Design review of a minibinder against the CMTR1 methyltransferase domain

The surface covered by this binder is a largely hydrophobic stretch of helices, bordered by loops and an exposed strand edge. It belongs to the RrmJ-type SAM-dependent 2'-O-MTase domain of cap-specific mRNA (nucleoside-2'-O-)-methyltransferase 1 (CMTR1) from the giant panda, Ailuropoda melanoleuca.

Target sequence: FFLNRAAMKMANMDFVFDRMFTNPRDSCGKPLVKDREAELLYFADVCAGPGGFSEYVLWRKKWHAKGFGMTLKGPNDFKLEDFYSASSELFEPYYGEGGIDGDGDITRPENITAFRNFVLDNTDRKGVHFLMADGGFSVEGQENLQEILSKQLLLCQFLMALSVVRTGGHFICKTFDLFTPFSAGLIYLLYCCFERVCLFKPITSRPANSERYVVCKGLK

Starting binder: SEKLVEKYKRKVEMLDESILKGVGNKKIAEKYQREMVKSRKNGKRMLFLTDAGIWKYNAPREDIYKFMHKVRKEIIEMLQ

Structure prediction before any mutation:
């Protein structure tokens, strides 16, 4: 049962990657959450309004998980009132500097710092077990400016992962741009930070688009 | 105007070169790109970078993080 296409993609990736999100494990196969009666599964959701990815995780984990989110305010904000299959009370948006009054712009370094501090304060200073990022946008007109802005967004999502994911934790990020030197170089740098990296095309993704996900396991 | 379009195009090229400096070996990035092209042609839905034979440098995470923030600052300057 799925509310939207984003939740279906997340369910597919959770299945394909051995419950990477709902039961994350280290490279030896040991659960990252060792005692679910004493520990919550923590996750972050950035640039992924309206929240379908987080809704999937909370549908599966119920009260055993807690999510933290940041996305731009406005039409692409989280739509927590639209959660059908999960309680949104276990998902806490934090919009960077200024908290609830912030703008949610991940390209501002003060917002990355603020979200990091918020996540650390709420995860016993350890960080999240995984982060999912699904940022993207379409801007008509100045194509070279659009390209710079897209690269900025990709880089800042990667920076956020390195800021809030705990050692041993995982990261998944949507990308369309896999062939430029910028994307190749960035993904290689992530490969140096994580034990394993996979580039994945979800079966639920439309064949005509270039959508892929970079899937990173085991932050070193 | 054409001058503005050319300025942004050059800034994109500068970004590409900036990230490649942090990789430190263009041949590694080229191998990654070749493996991506091969994977797409073959219709593969999964490409594990270890299976593609891409070797990774043993760099501290903090150095990579600092480098990525340096590139972030460069982008902000390009947009001003």
């Amino acid at each position: 049962f799925f509310l939207n296409r984003a939740a279906m993609k997340m369910a597919n990736m959770d299945f394909v990657f051995d419950r990477m999100f709902t039961n994350p494990r280290d490279s030896c196969g040991k659960p990252l959450v060792k005692d679910r009666e004493a520990e919550l599964l923590y996750f972050a959701d950035v640039c992924a309004g309206p929240g379908g990815f987080s809704e999937y995780v909370l549908w599966r984990k119920k009260w055993h998980a807690k999510g933290f989110g940041m996305t731009l305010k406005g039409p692409n904000d989280f739509k927590l009132e639209d959660f059908y299959s999960a309680s949104s009370e276990l998902f806490e948006p934090y919009y960077g500097e200024g908290g609830i009054d912030g703008d949610g712009d991940i390209t501002r370094p003060e917002n990355i710092t603020a979200f990091r501090n918020f996540v650390l304060d709420n995860t016993d200073r350890k960080g999240v077990h995984f982060l999912m990022a699904d940022g993207g946008f379409s801007v008509e007109g100045q194509e070279n400016l659009q390209e710079i802005l897209s690269k900025q967004l990709l880089l800042c999502q990667f920076l956020m992962a390195l800021s809030v994911v705990r050692t041993g934790g995982h990261f998944i990020c949507k990308t369309f741009d896999l062939f430029t030197p910028f994307s190749a170089g960035l993904i290689y740098l992530l490969y140096c930070c994580f034990e394993r990296v996979c580039l994945f095309k979800p079966i639920t993704s439309r064949p005509a688009n270039s959508e892929r996900y970079v899937v990173c396991k085991g932050l070193k | 105007s054409e001058k503005l379009v050319e300025k942004y195009k050059r800034k994109v090229e500068m970004l590409d070169e900036s990230i490649l400096k942090g990789v430190g070996n263009k041949k590694i990035a080229e191998k990654y790109q070749r493996e991506m092209v091969k994977s797409r042609k073959n219709g593969k839905r999964m490409l594990f970078l270890t299976d593609a034979g891409i070797w990774k440098y043993n760099a501290p995470r903090e150095d990579i993080y600092k480098f990525m923030h340096k590139v972030r600052k460069e982008i902000i300057e390009m947009l001003q």

The 80-residue binder met this surface with three helices, a short strand and connecting loops. All structures, and all effects on binding, were computed rather than measured. Below, residues numbered above 100 are the target's, and the rest are the binder's unless stated otherwise. Each mutant was built on the best design so far and compared with it.

T50D+R72V changed a loop threonine beside target Y191 and a helix 3 arginine lying against P109, C156 and L159. The modelled interaction got stronger, and both mutations were kept. D50 and its neighbour D51 formed salt bridges with R196, while V72 sat against P109, L155 and C156. Either the charge pairing or a better match to that nonpolar patch could explain the gain.

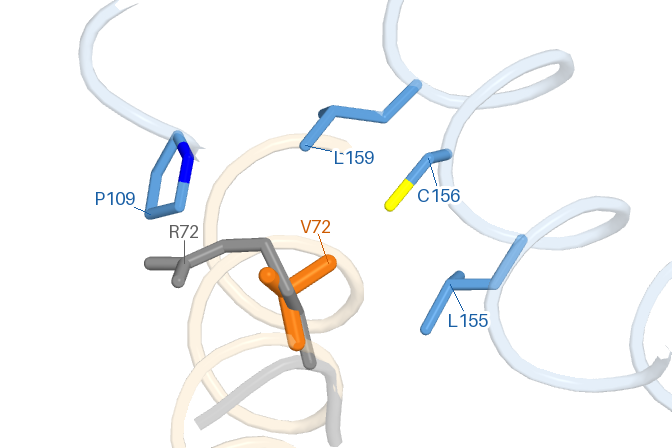
R72V, with the old side chain in gray, the new one in orange, and target P109, L155, C156 and L159 in blue. Only one of the repeated predictions is pictured each time, with dashes for its possible hydrogen bonds; the text goes by what most predictions agree on, which may be fewer bonds.

V5E+Q33R+Y65I+V72A involved all three helices. V5 had a backbone hydrogen bond to N144, Q33 bonded to the F179 backbone, Y65 touched L159, L162 and S163, and V72 occupied the P109 patch. Predicted binding stayed about the same, and the mutant was set aside. E5 added bonds to N144 and R33 spread across F179 to P181, but I65 lost S163 and A72 only grazed its patch. Gains and losses may have cancelled.

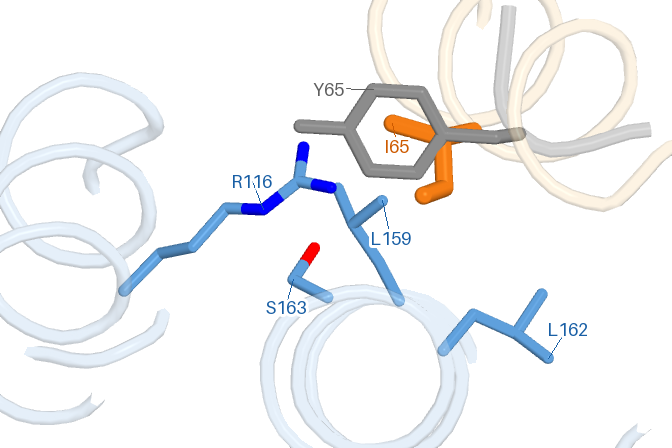
Y65I beside target R116, L159, L162 and S163.

V12R+Q33R replaced a helix 1 valine resting on E147 and I148, along with the glutamine bonded to F179. This mutant was expected to be a far weaker binder and was dropped. R12 gained a salt bridge to E147, but I19 lost contact with G185 and L186. Because Q33R had appeared in a neutral mutant, suspicion falls on R12, whose bulk may have shifted helix 1.

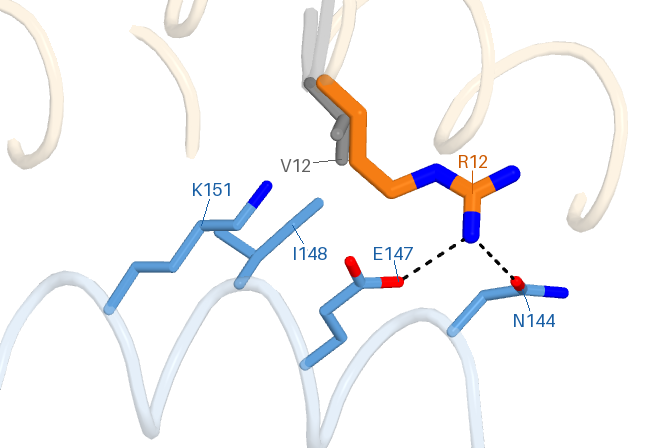
V12R with target N144, E147, I148 and K151.

M36I+Y57L altered a helix 2 methionine touching L178, F179 and L199, and a loop tyrosine in faint contact with Y188 and C192. The pair ranked lower and was not kept. I36 retained the same partners and L57 fitted more closely, although the D51 salt bridge to R196 disappeared. The contacts do not clearly implicate either mutation.

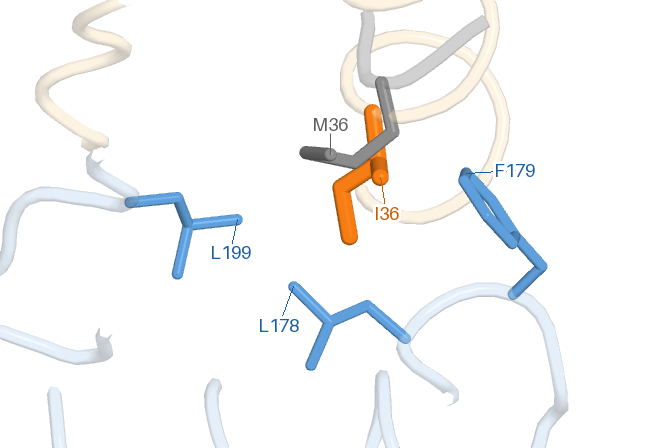
M36I among target L178, F179 and L199.

In V5E+W55P, both original residues made backbone hydrogen bonds, V5 to N144 and the loop residue W55 to Y188. The modelled interaction was essentially unchanged, so the best design so far stood. Both bonds survived, suggesting that neither depended on the original side chain.

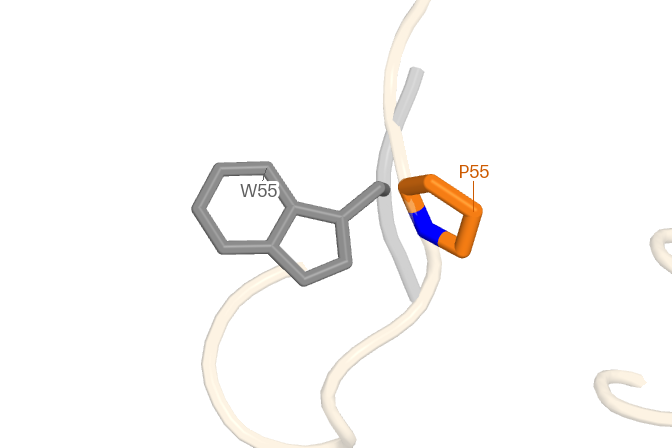
W55P, with no target residue near enough to be drawn.

Y32T+A59I replaced a helix 2 tyrosine that bonded to the L178 backbone and touched A184, I187 and L199, plus a loop alanine just reaching C192. The modelled interaction got much stronger, and both were carried forward. T32 kept only A184, and I59 merely brushed L189 and C192, so the contacts do not explain the gain. Relief of crowding at position 32 is possible, but neither mutation was tested alone.

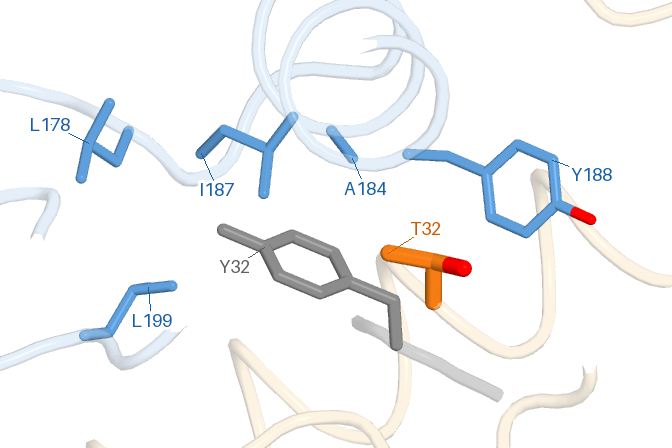
Y32T with target L178, A184, I187, Y188 and L199.

K11I+G22F+A29V+W55P changed K11 against I148 and G22 near L189, both in helix 1, along with A29 in helix 2, which lacked a steady partner, and W55, backbone-bonded to Y188. The combination was expected to help slightly and became the best design so far. I11 and P55 preserved the earlier contacts, F22 lay on L189, and V29 reached P181, A184 and G185. Added hydrophobic coverage plausibly contributed, though the credit cannot be divided.

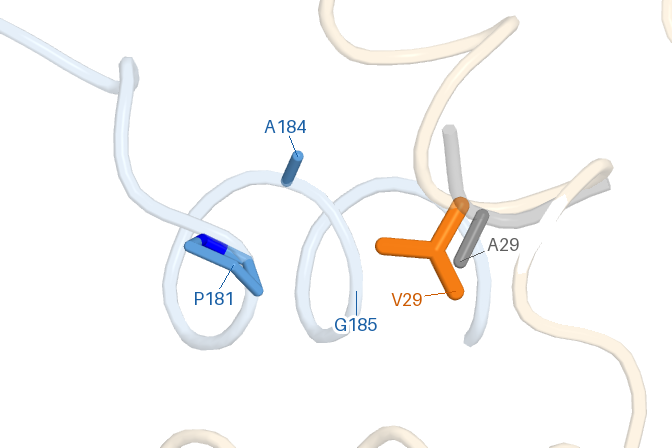
A29V facing target P181, A184 and G185.

K56Y+Y65L removed a loop lysine bonded to the backbones of Y191, F194 and E195, and a tyrosine that bonded to R116 and touched L159, L162 and S163. The mutant ranked about level and was not adopted. Y56 leaned on Y188 and Y191, while L65 retained only L162. The lost bonds were perhaps worth little, or were offset by aromatic contact.

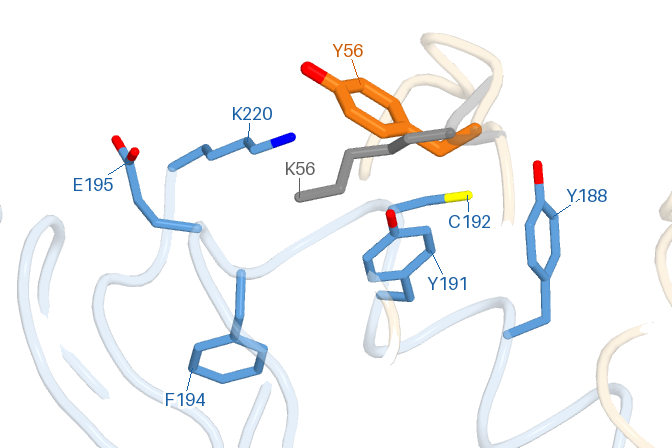
K56Y with target Y188, Y191, C192, F194, E195 and K220.

Q33R+R40Y changed two helix 2 residues touching F179. R40 also bonded to the F176 and S210 backbones and paired with D177, but lay near the positive R212. Predicted binding held steady, and neither mutation was kept. R33 added T180, while Y40 kept the F176 bond and contacted F179, L199, S210 and R212. Packing and reduced repulsion may have made up for the lost salt bridge.

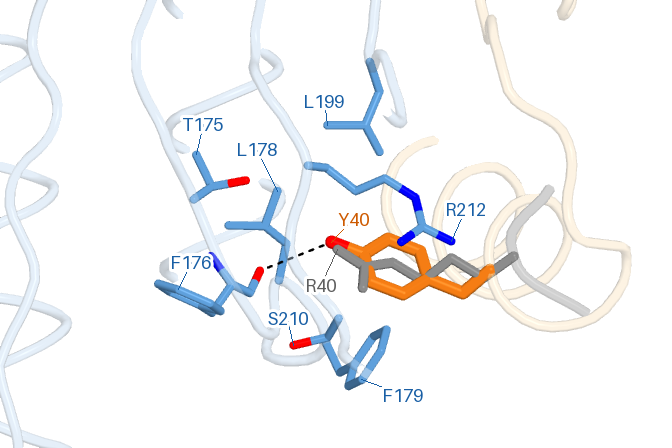
R40Y among target residues including F176, F179, L199, S210 and R212.

Y8V+K56R exchanged a helix 1 tyrosine covering N144, L145 and I148, and the lysine bonded to the target backbone around F194. The ranking hardly moved, leaving the best design so far in place. V8 still reached L145 and I148, and R56 still bonded to F194 and E195, which apparently sufficed.

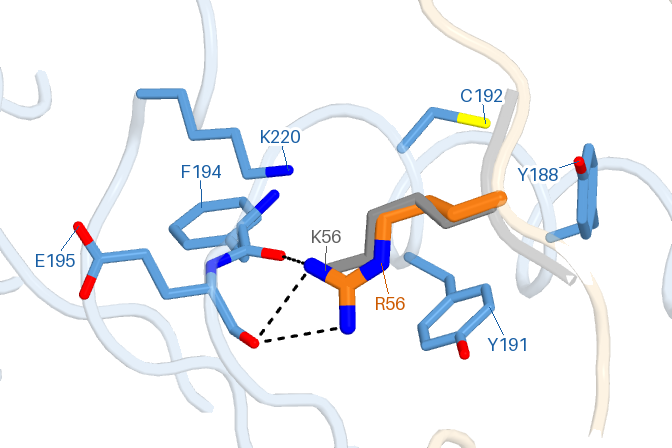
K56R beside target Y188, Y191, C192, F194, E195 and K220.

R40D+F48D put acids in place of the arginine near D177 and R212 and a strand phenylalanine lying on R196 and C198. The pair was expected neither to help nor to hurt, and was left out. D40 formed a salt bridge with R212 and D48 with R196, possibly compensating for lost hydrogen bonds and aromatic contact.

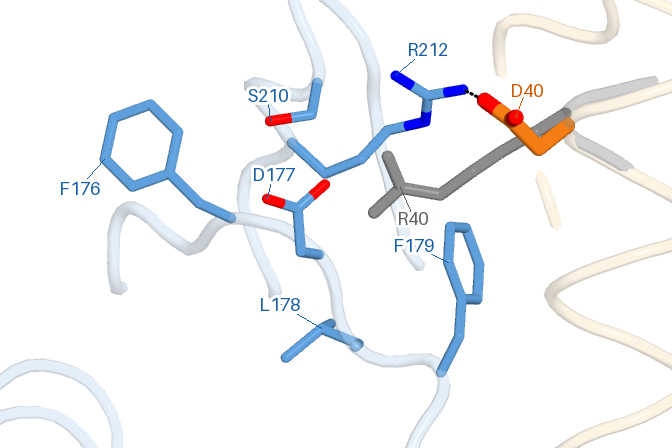
R40D with target F176, D177, L178, F179, S210 and R212.

K9Y+V37N altered a helix 1 lysine with no lasting target contact and a helix 2 valine against F179. Modelled binding was similar, and the mutant was not retained. Y9 found no steady partner and N37 only skimmed F179, suggesting that both positions were peripheral.

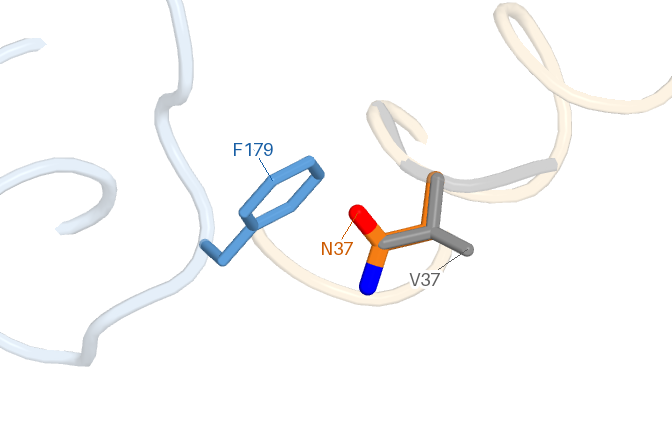
V37N next to target F179.

R40Y+Y57Q replaced the arginine over F179 and the loop tyrosine whose backbone bonded to Y188. It ranked alongside the best design so far, which stayed. Y40 touched F179 and S210 and bonded to the A208 backbone. Q57 preserved the Y188 bond, which probably needed no aromatic ring.

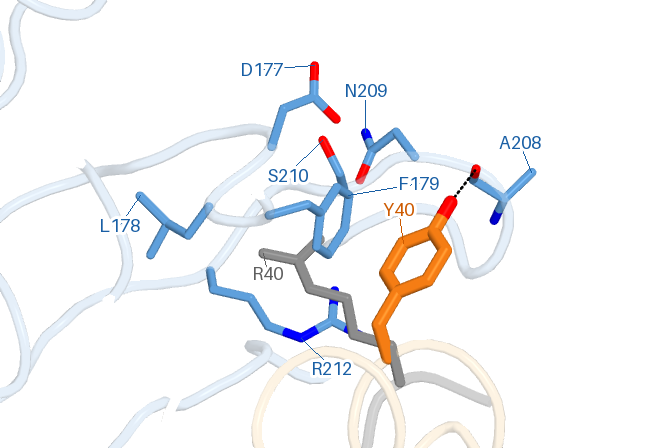
R40Y near target residues including D177, F179, A208, S210 and R212.

R40F+F48Y+L49W+I75H changed R40 over F179, F48 on R196 and C198, the loop residue L49 against Y191 and V197, and helix 3 residue I75 against Q152. The modelled interaction got weaker, and the set was discarded. F40 lost the arginine's polar bonds, Y48 kept its partners, W49 extended to I187 and L199, and H75 bonded to the I148 backbone. Since positions 40 and 48 had tolerated other changes, bulk at 49 or polarity at 75 seems the likelier cause.

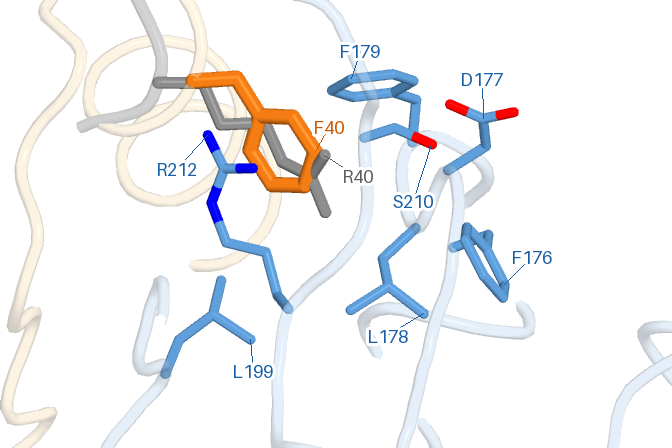
R40F with target residues including F176, D177, F179, S210 and R212.

Q33R+R40H substituted the glutamine bonded to the F179 backbone and the arginine paired with D177. Expected binding was about equal, and neither mutation was taken up. R33 lay along F179, T180 and A184, while H40 touched F179 and hydrogen-bonded to R212, apparently an even trade.

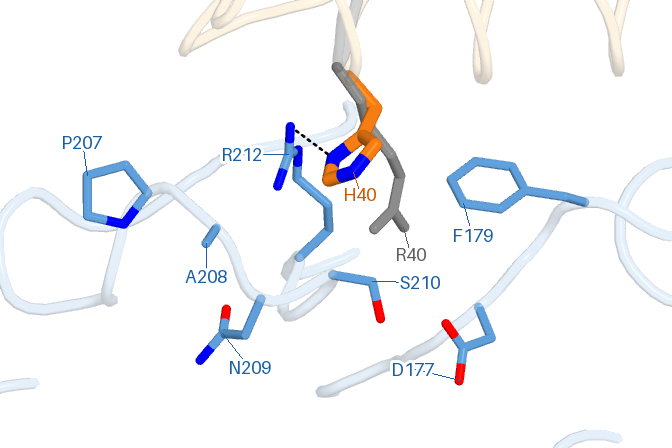
R40H among target residues including D177, F179, S210 and R212.

The best design overall carried K11I+G22F+A29V+Y32T+T50D+W55P+A59I+R72V. It was expected to be a far stronger binder than the start, and its interface was predicted with confidence.

Final binder: SEKLVEKYKRIVEMLDESILKFVGNKKIVEKTQREMVKSRKNGKRMLFLDDAGIPKYNIPREDIYKFMHKVVKEIIEMLQ

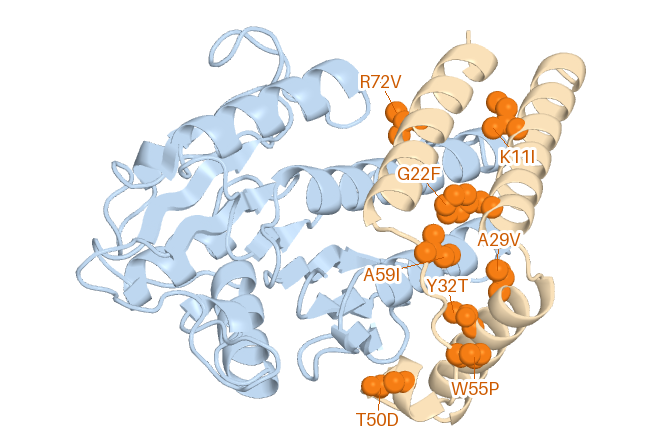
The final complex, with the target in pale blue, the binder in pale orange and side chains that differ from the start as orange spheres.

Against this target, the predictions favor broad hydrophobic coverage. Binder V12, L15 and I19 followed the surface from I148 over F182 to L189, M36 met L178 and L199, and I64, F67, M68 and V71 covered the region around L155, L159 and L189. Binder residues 45 to 49 paired by backbone with the strand edge at V197, L199 and K201, placing M46 against target V16 and F17. Most of these positions were never varied, so their importance is inferred from contacts.

The favored combinations placed compact side chains at 29, 32 and 72, hydrophobic ones at 11, 22 and 59, and an acid at 50 facing R196. Positions 33, 40, 55, 56 and 65 accepted alternatives. The predictions argue most strongly against arginine at 12, even with its salt bridge. They also advise caution with M36I+Y57L, tryptophan at 49 and histidine at 75, although none of these mutations was tested alone.